# A helical minibinder against a sialate O-acetylesterase domain

The target was a sialate O-acetylesterase domain-containing protein from Bacteroidales. Its site consisted mostly of loops, with charged, aromatic and small residues side by side.

Target sequence: MKTNYLCGLFLLCVLVWGRSEAHAEKPLKTLDLYLCIGQSNMAGRGKLSPEVMDTLQNVYLLNADDQFEPAVNPLNRYSTIGKGLSWQQVGSAYGFAKTMATKKHPVGLIVNARGGSSIRSWVKNAKQSGGYYDEAIRRAKEAMKYGTLKAIIWHQGEADCHHPEAYKEKIIQLMTDLRNDLGMPDLPVVVGQIAQWNWTKKPHIPEGTKPFNDMIKEISTFLPHSACVSSEGLTPLKDETDPHFDAASQITLGKRYAKEVKKLIKK

Starting binder, 74 residues: DEELERGFRALFLELVREHPGYSEEALARLDDEIMDEFFMMASMFVHRVGDPTPEEKREFTQKLVDWFMEFVRQ

In silico complex, binder last:
Amino acid sequence: MKTNYLCGLFLLCVLVWGRSEAHAEKPLKTLDLYLCIGQSNMAGRGKLSPEVMDTLQNVYLLNADDQFEPAVNPLNRYSTIGKGLSWQQVGSAYGFAKTMATKKHPVGLIVNARGGSSIRSWVKNAKQSGGYYDEAIRRAKEAMKYGTLKAIIWHQGEADCHHPEAYKEKIIQLMTDLRNDLGMPDLPVVVGQIAQWNWTKKPHIPEGTKPFNDMIKEISTFLPHSACVSSEGLTPLKDETDPHFDAASQITLGKRYAKEVKKLIKK
Amino acid sequence: DEELERGFRALFLELVREHPGYSEEALARLDDEIMDEFFMMASMFVHRVGDPTPEEKREFTQKLVDWFMEFVRQ
Repeated sequence: MKTNYLCGLFLLCVLVWGRSEAHAEKPLKTLDLYLCIGQSNMAGRGKLSPEVMDTLQNVYLLNADDQFEPAVNPLNRYSTIGKGLSWQQVGSAYGFAKTMATKKHPVGLIVNARGGSSIRSWVKNAKQSGGYYDEAIRRAKEAMKYGTLKAIIWHQGEADCHHPEAYKEKIIQLMTDLRNDLGMPDLPVVVGQIAQWNWTKKPHIPEGTKPFNDMIKEISTFLPHSACVSSEGLTPLKDETDPHFDAASQITLGKRYAKEVKKLIKK
Repeated sequence: DEELERGFRALFLELVREHPGYSEEALARLDDEIMDEFFMMASMFVHRVGDPTPEEKREFTQKLVDWFMEFVRQ
């Protein structure tokens, strides 16, 4: 254990080149890995505050160099999907990772979400500039050099919520493709309901997001090794026209993700 | 819907430039992800209403611009 005394050498690295490889910034333990993908509620729009800016204990984040670093918000900062990702704040991965991580079971996050994305864009063999699927696979495989992938958490549907039956077909295909390409046919998948409030609020659209939330709630009936977390009781970032959750709700949602992931991993 | 997206982007940028908080910093924070996200919300509004008037479109777009400008001020 003394071989990792090397943190001090980073401050004085000009002294001895061989000492810099001690790399005290990285954990030496095998990580429990989680692939965190989806759109803006996974990317994070909940407001940052001092309470969520501390470095997470026993949580590591895959960075732009495909190396793990101590995790701090915004957790989607290293997403490779798109350019100019300036609006990354508190998302679902924060409360999830904080709940999952222990000293004996440190967590590695691969957070690769893109706000505004449709599930139609999450298809394998897409071209470089829009390769959401392919980038998620690439980063997950790089991360697996440092640990074991335990689950996928997916939060998306706002862009697609008016077509729930088509969505069902697409999420089956997406998760099947991910499992196959990762070589993990039984990899747990946990998804979440989108906002319960009717953020369109027009008289001729009385059901709003309910048909989508009814469909995705039943994911375990059409996708094996899966679960759905409820969005009931969550509140909007701005008001009832905003499908984004506030920071407190994002933390709660993340805890709900952790509960369902724990159940699936123990089976 | 290329025409719907083009119309939205033009109106959004018009309202950003007219906003009392407009600055070069605010414009630099407006990236493709934010535009995709706000277009999704605007498209959902148009699709659900069916045929919103120009005033209804402008009013909704102004809400999105106000939210963007609030974010930039953080």

All structures and outcomes here were computed, so every statement about binding is a prediction and none a measurement. Each trial edited the running best, initially the starting design. Edited residues are always the binder's, and the partners they touch are the target's.

## Helix 3 and the target's arginines

Trial 1 put aspartate in place of Glu33 and tyrosines in place of Asp36 and Arg48. Glu33 had formed a salt bridge with target Arg45 and hydrogen bonds to Gln88 and the Gly115 backbone. Asp36 had paired with Arg114, and Arg48 had reached Thr200 and His204. The edits were predicted to diminish binding sharply, leaving no reliable placement. Shortening one acid and removing another may have loosened the hold on both arginines.

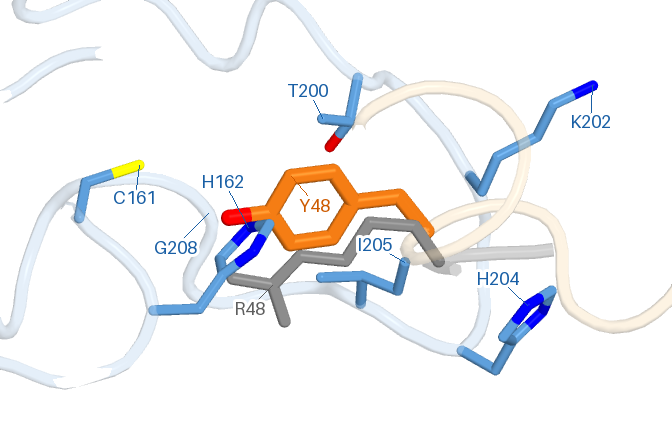
Tyrosine in place of Arg48, overlaid on the earlier pose near target Thr200 and His204, with the old side chain gray, the new orange and target residues blue. These views use one predicted model apiece and draw its polar contacts as dashes; the description keeps to bonds found in a majority of the models.

Trial 2 brought asparagine in place of Asp32, which had grazed Arg114, alanine in place of Asp36, that arginine's partner, and aspartate in place of Glu37, which had engaged Arg45 and His244. By the model, binding became far less likely. The pose was uncertain, perhaps because two charges were gone and a third fell short.

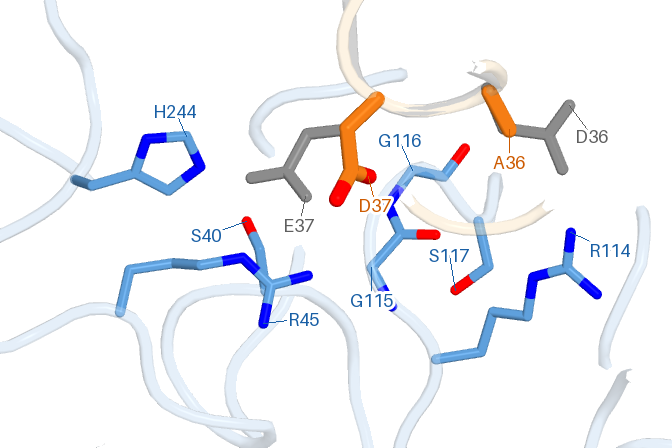
Aspartate in place of Glu37 and alanine in place of Asp36, overlaid near target Arg45, Arg114 and His244.

Trial 3 used glutamate in place of Asp32 (near Arg114), lysine in place of Glu33 (paired with Arg45), glycine in place of Arg48 (against Thr200) and asparagine in place of Lys63 (hydrogen-bonded to Thr241). Predicted binding fell steeply, with no trustworthy complex. Lysine facing an arginine could have turned attraction into repulsion.

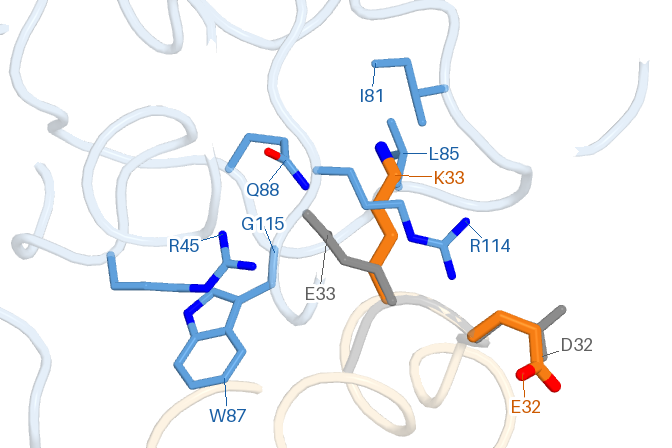
Lysine in place of Glu33 and glutamate in place of Asp32, overlaid near target Arg45 and Arg114.

Trial 4 set tyrosine in place of Glu33, the Arg45 partner, glycine in place of Met41, which had rested on Pro243, and aspartate in place of Glu70, which had paired with Lys238. This variant was much less likely to bind, by the model, and its position was unresolved. Tyrosine offers no charge, and glycine could have cost both packing and helix stability.

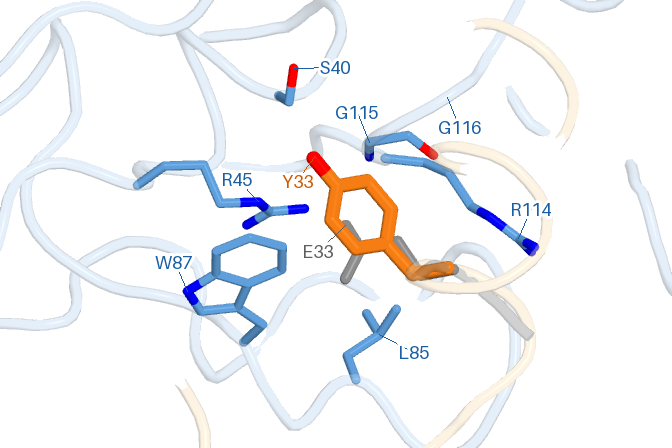
Tyrosine in place of Glu33, overlaid near target Arg45 and Arg114.

Trial 5 placed proline in place of Glu33 and tyrosine in place of Glu37, both Arg45 partners. It added serine in place of Arg48, beside Thr200, and leucine in place of Trp67, which had covered Lys238 and Asp242. The model predicted greatly diminished binding and no dependable pose. Leaving Arg45 without either acid was a plausible cause.

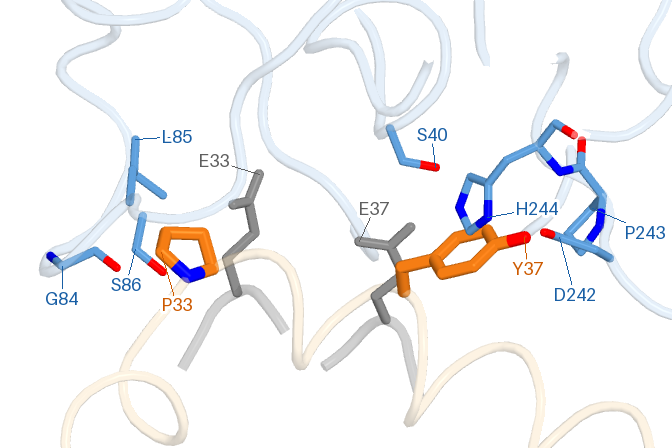
Proline in place of Glu33 and tyrosine in place of Glu37, overlaid near target Leu85 and His244.

In trial 6, lysine in place of Glu33 and aspartate in place of Glu37 altered the same pair. With them came histidine in place of Phe38, which had leaned on Trp87, and methionine in place of Phe45, which had no lasting partner. Binding was far less likely, by the model. No clear complex emerged, again consistent with spoiled pairing at target Arg45.

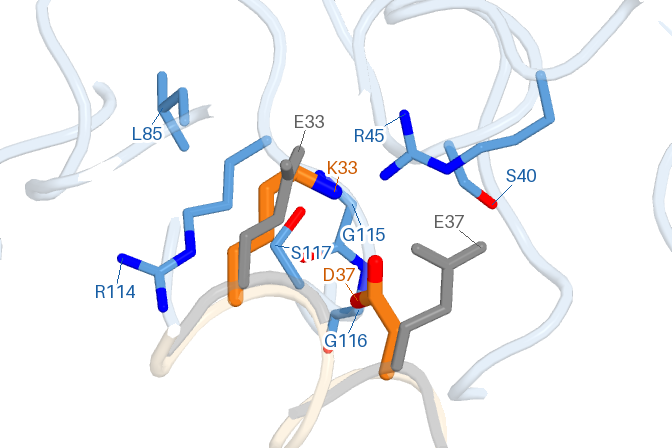
Lysine in place of Glu33 and aspartate in place of Glu37, overlaid near target Arg45 and Arg114.

## Helix 4 and the nonpolar contacts

Trial 7 put glutamines in place of Met41 (against Pro243) and Glu70 (paired with Lys238), asparagine in place of Trp67 (over Lys238 and Asp242), and tryptophan in place of Gln74 (brushing Lys47 and Gln89). A large loss of binding was predicted, and the binder found no convincing seat. Giving up both a broad ring and an acid around Lys238 may have been responsible.

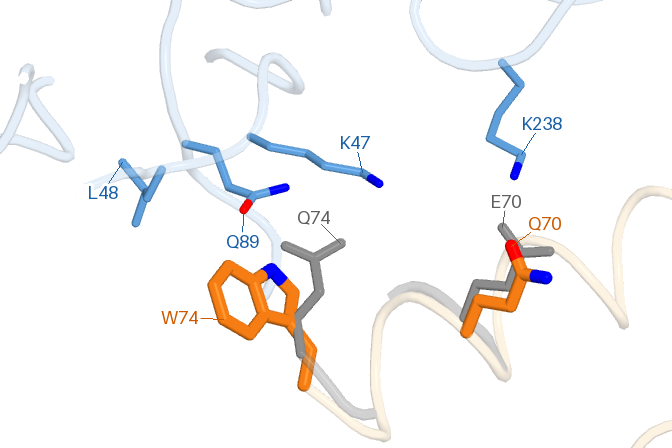
Tryptophan in place of Gln74 and glutamine in place of Glu70, overlaid near target Lys47, Gln89 and Lys238.

Trial 8 combined arginine in place of Glu37 and aspartate in place of Glu70, the partners of Arg45 and Lys238, with phenylalanine in place of Met40 and tyrosine in place of Phe71. Met40 had touched Glu158 and Ala159, while Phe71 had met Ser86, Trp87 and Gln89. The set was predicted to diminish binding heavily, with the pose left doubtful. Positive charge beside Arg45 was a likely liability.

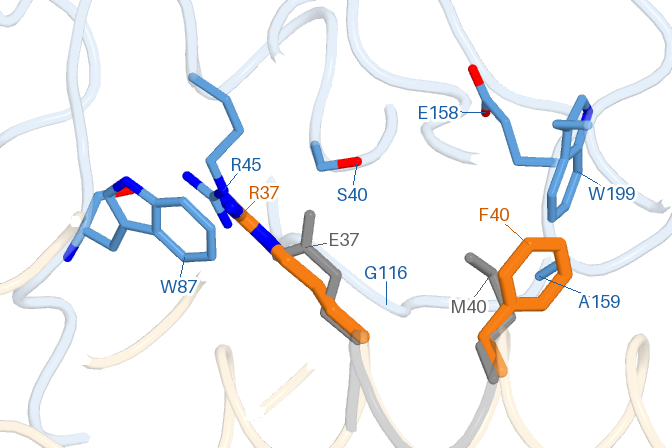
Arginine in place of Glu37 and phenylalanine in place of Met40, overlaid near target Arg45, Glu158 and Ala159.

Trial 9 introduced lysine in place of Ile34 and tryptophan in place of Phe71, both against Trp87, leucine in place of Met40, against Glu158 and Ala159, and serine in place of Glu70, the Lys238 partner. By the model, this binder was much less likely to bind and could not be placed reliably. The fit around Trp87 may have suffered, along with the salt bridge.

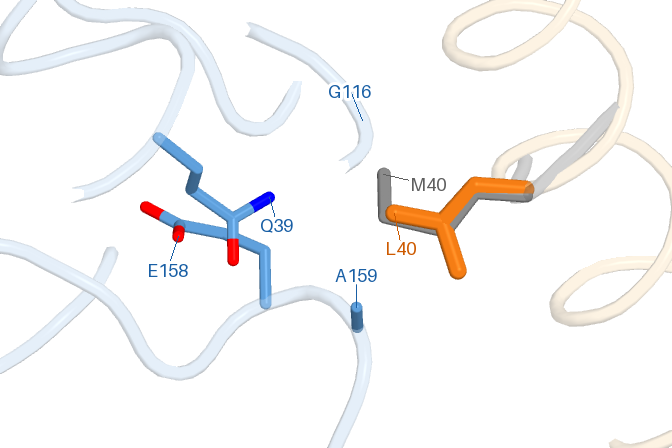
Leucine in place of Met40, overlaid near target Glu158 and Ala159.

## Around target Trp87

Trial 10 put tyrosine in place of Phe38, which had lain against Trp87. Three residues without lasting target contacts also changed: phenylalanine in place of Ala42, alanine in place of Glu59 and tyrosine in place of Phe68. Together they were predicted to boost binding, and all four entered the running best.

Tyr38 kept the Trp87 contact, and the other three stayed off the target. Elsewhere, binder Met41 gained Asp242, Met44 gained Thr200 as Arg48 lost it, and His47 reached Lys202. Helix 3 may have settled differently, but no single edit could be credited.

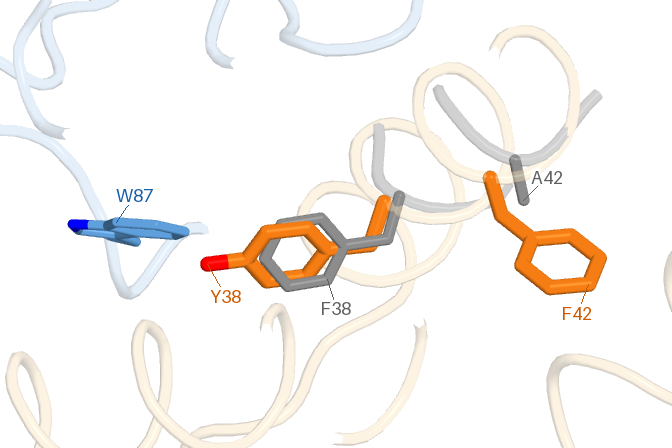
Tyrosine in place of Phe38 and phenylalanine in place of Ala42, with target Trp87.

Trial 11 used glutamine in place of Glu33 (paired with Arg45), alanine in place of Tyr38 (against Trp87), tyrosine in place of Arg48 (now touching Trp199 and Lys201) and serine in place of Lys63 (bonded to Asp239 and Thr241). Predicted binding dropped sharply, and the pose became uncertain. Two salt bridges and an aromatic contact were probably too much to lose.

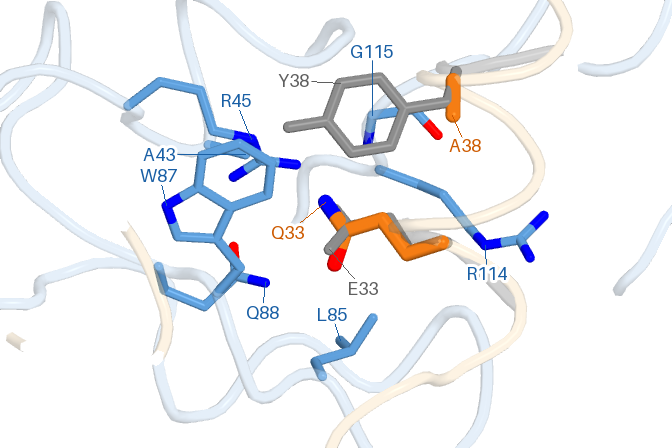
Glutamine in place of Glu33 and alanine in place of Tyr38, overlaid near target Arg45 and Trp87.

## Binder Met44 and Glu70

Trial 12 brought phenylalanine in place of Arg29 and alanine in place of Ile34, which had touched Ser86 and Trp87 respectively. It added valine in place of Met44, which had spanned His162, Trp199 and Thr200, and tyrosine in place of Glu70, the Lys238 partner. The model made binding far less likely and offered no firm placement. The shorter alanine and valine may have left gaps.

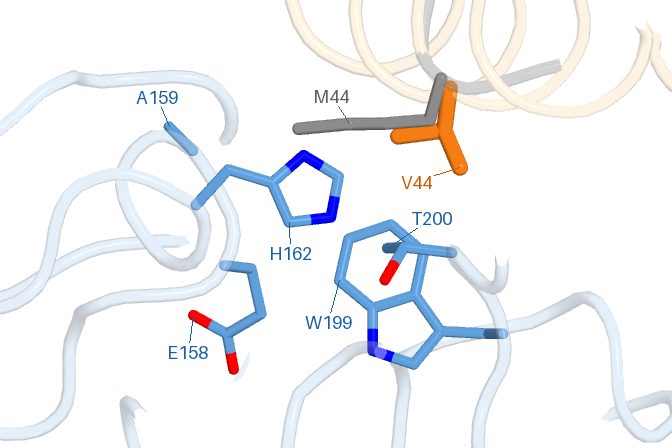
Valine in place of Met44, overlaid near target His162, Trp199 and Thr200.

Trial 13 set glutamate in place of Met44, at that same patch, tyrosine in place of Glu70, opposite Lys238, and isoleucine in place of Phe71, against Trp87 and Gln89. These edits were predicted to diminish binding greatly, without a credible pose. Like valine, glutamate perhaps lacked methionine's long nonpolar reach, though both trials also removed the acid at 70.

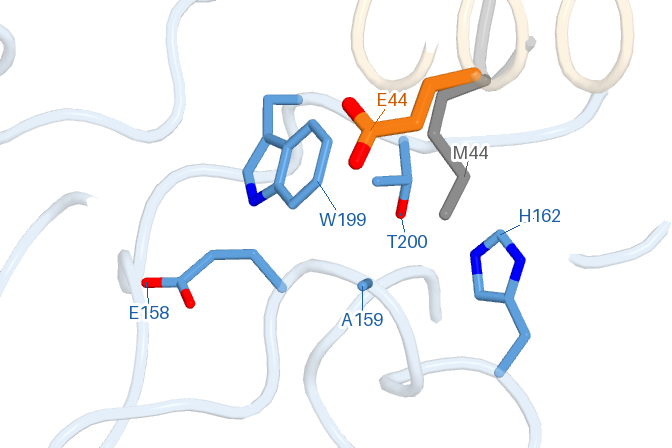
Glutamate in place of Met44, overlaid near target His162, Trp199 and Thr200.

## The binder's loops and neighboring helices

Trial 14 put serine in place of Asp31 (hydrogen-bonded to Ser86), glutamines in place of Asp32 (near Arg114) and Glu33 (paired with Arg45), and phenylalanine in place of Ile34 (against Trp87). The result was much less likely to bind, by the model, with no settled position. Neutralizing three acids probably weakened attraction to this basic patch.

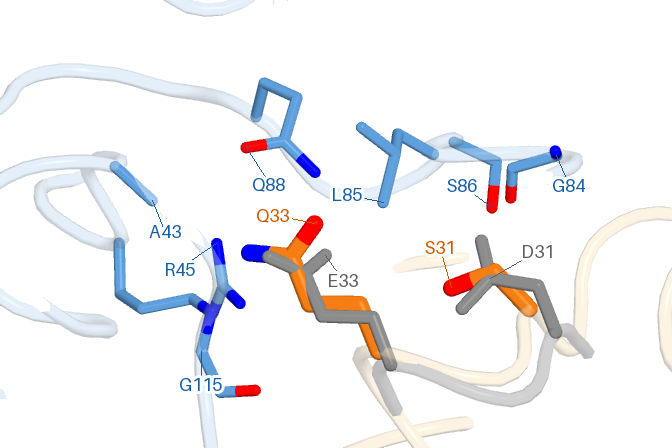
Glutamine in place of Glu33 and serine in place of Asp31, overlaid near target Arg45, Ser86 and Gln88.

Trial 15 introduced leucine in place of Val16 in helix 1, with threonine in place of Ser23 and asparagine in place of Asp51 in loops. None had touched the target consistently. The model predicted a boost in binding, and all three were carried forward in the running best.

The new residues also stayed clear of the target. Binder Phe71 regained Ser86, while Asp31 lost Gly84 and its hydrogen bonds to Ser86. These contacts did not explain the gain.

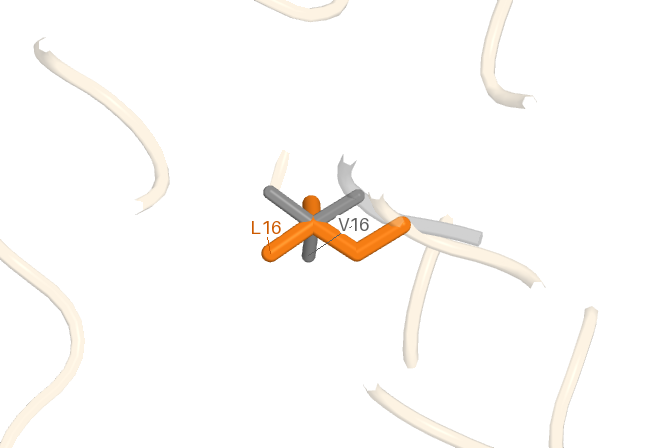
Leucine in place of Val16, with no target residue near enough to draw.

Trial 16 used tyrosine in place of Ile34 (against Trp87), tryptophan in place of Asp36 (paired with Arg114) and glutamine in place of Glu37 (bonded to Arg45 and His244). Binding was predicted to diminish severely, and no reliable complex appeared. Each arginine lost an acidic partner, and the larger rings may have crowded the site.

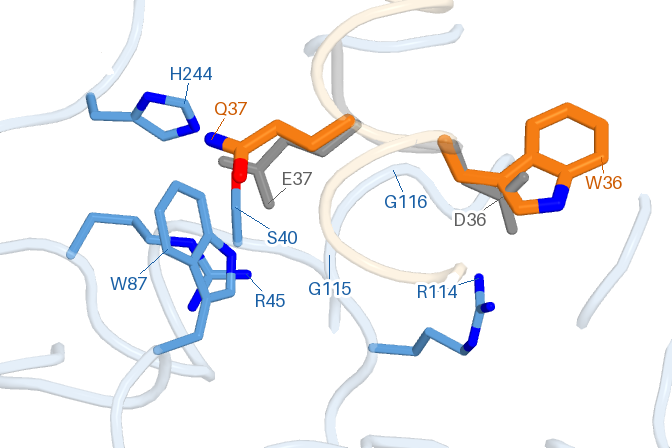
Glutamine in place of Glu37 and tryptophan in place of Asp36, overlaid near target Arg45, Arg114 and His244.

## The whole interface

The overall best came from trial 15 and also carried the edits of trial 10. By the model, it was far more likely to bind than the start, and its interface was confidently predicted.

Final binder: DEELERGFRALFLELLREHPGYTEEALARLDDEIMDEYFMMFSMFVHRVGNPTPEEKRAFTQKLVDWYMEFVRQ

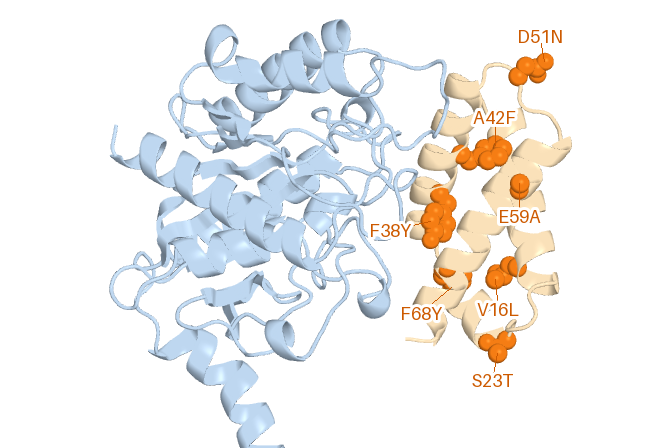
The final complex, with the target pale blue, the binder pale orange and side chains that differ from the start as orange spheres.

Because edits always came in groups, each position's preference remained an inference. The predictions favored binder glutamates at 33 and 37 facing target Arg45, and aspartate at 36 facing Arg114. On helix 4, they favored Lys63 by Asp239 and Thr241, with Trp67 and Glu70 at Lys238.

Target Trp87 suited isoleucine at 34, phenylalanine or tyrosine at 38, and phenylalanine at 71. Flexible binder methionines at 40, 41 and 44 covered Glu158, Ala159, Pro243 and His162, while Arg48 ended up hydrogen-bonded to His162 and the Gly208 backbone.

The predictions disfavored shortening, neutralizing or reversing the salt-bridging acids, and shrinking or charging the nonpolar contacts. They favored keeping that face intact and varying the residues around it, with phenylalanine to tyrosine the only edit to a contact residue that was retained.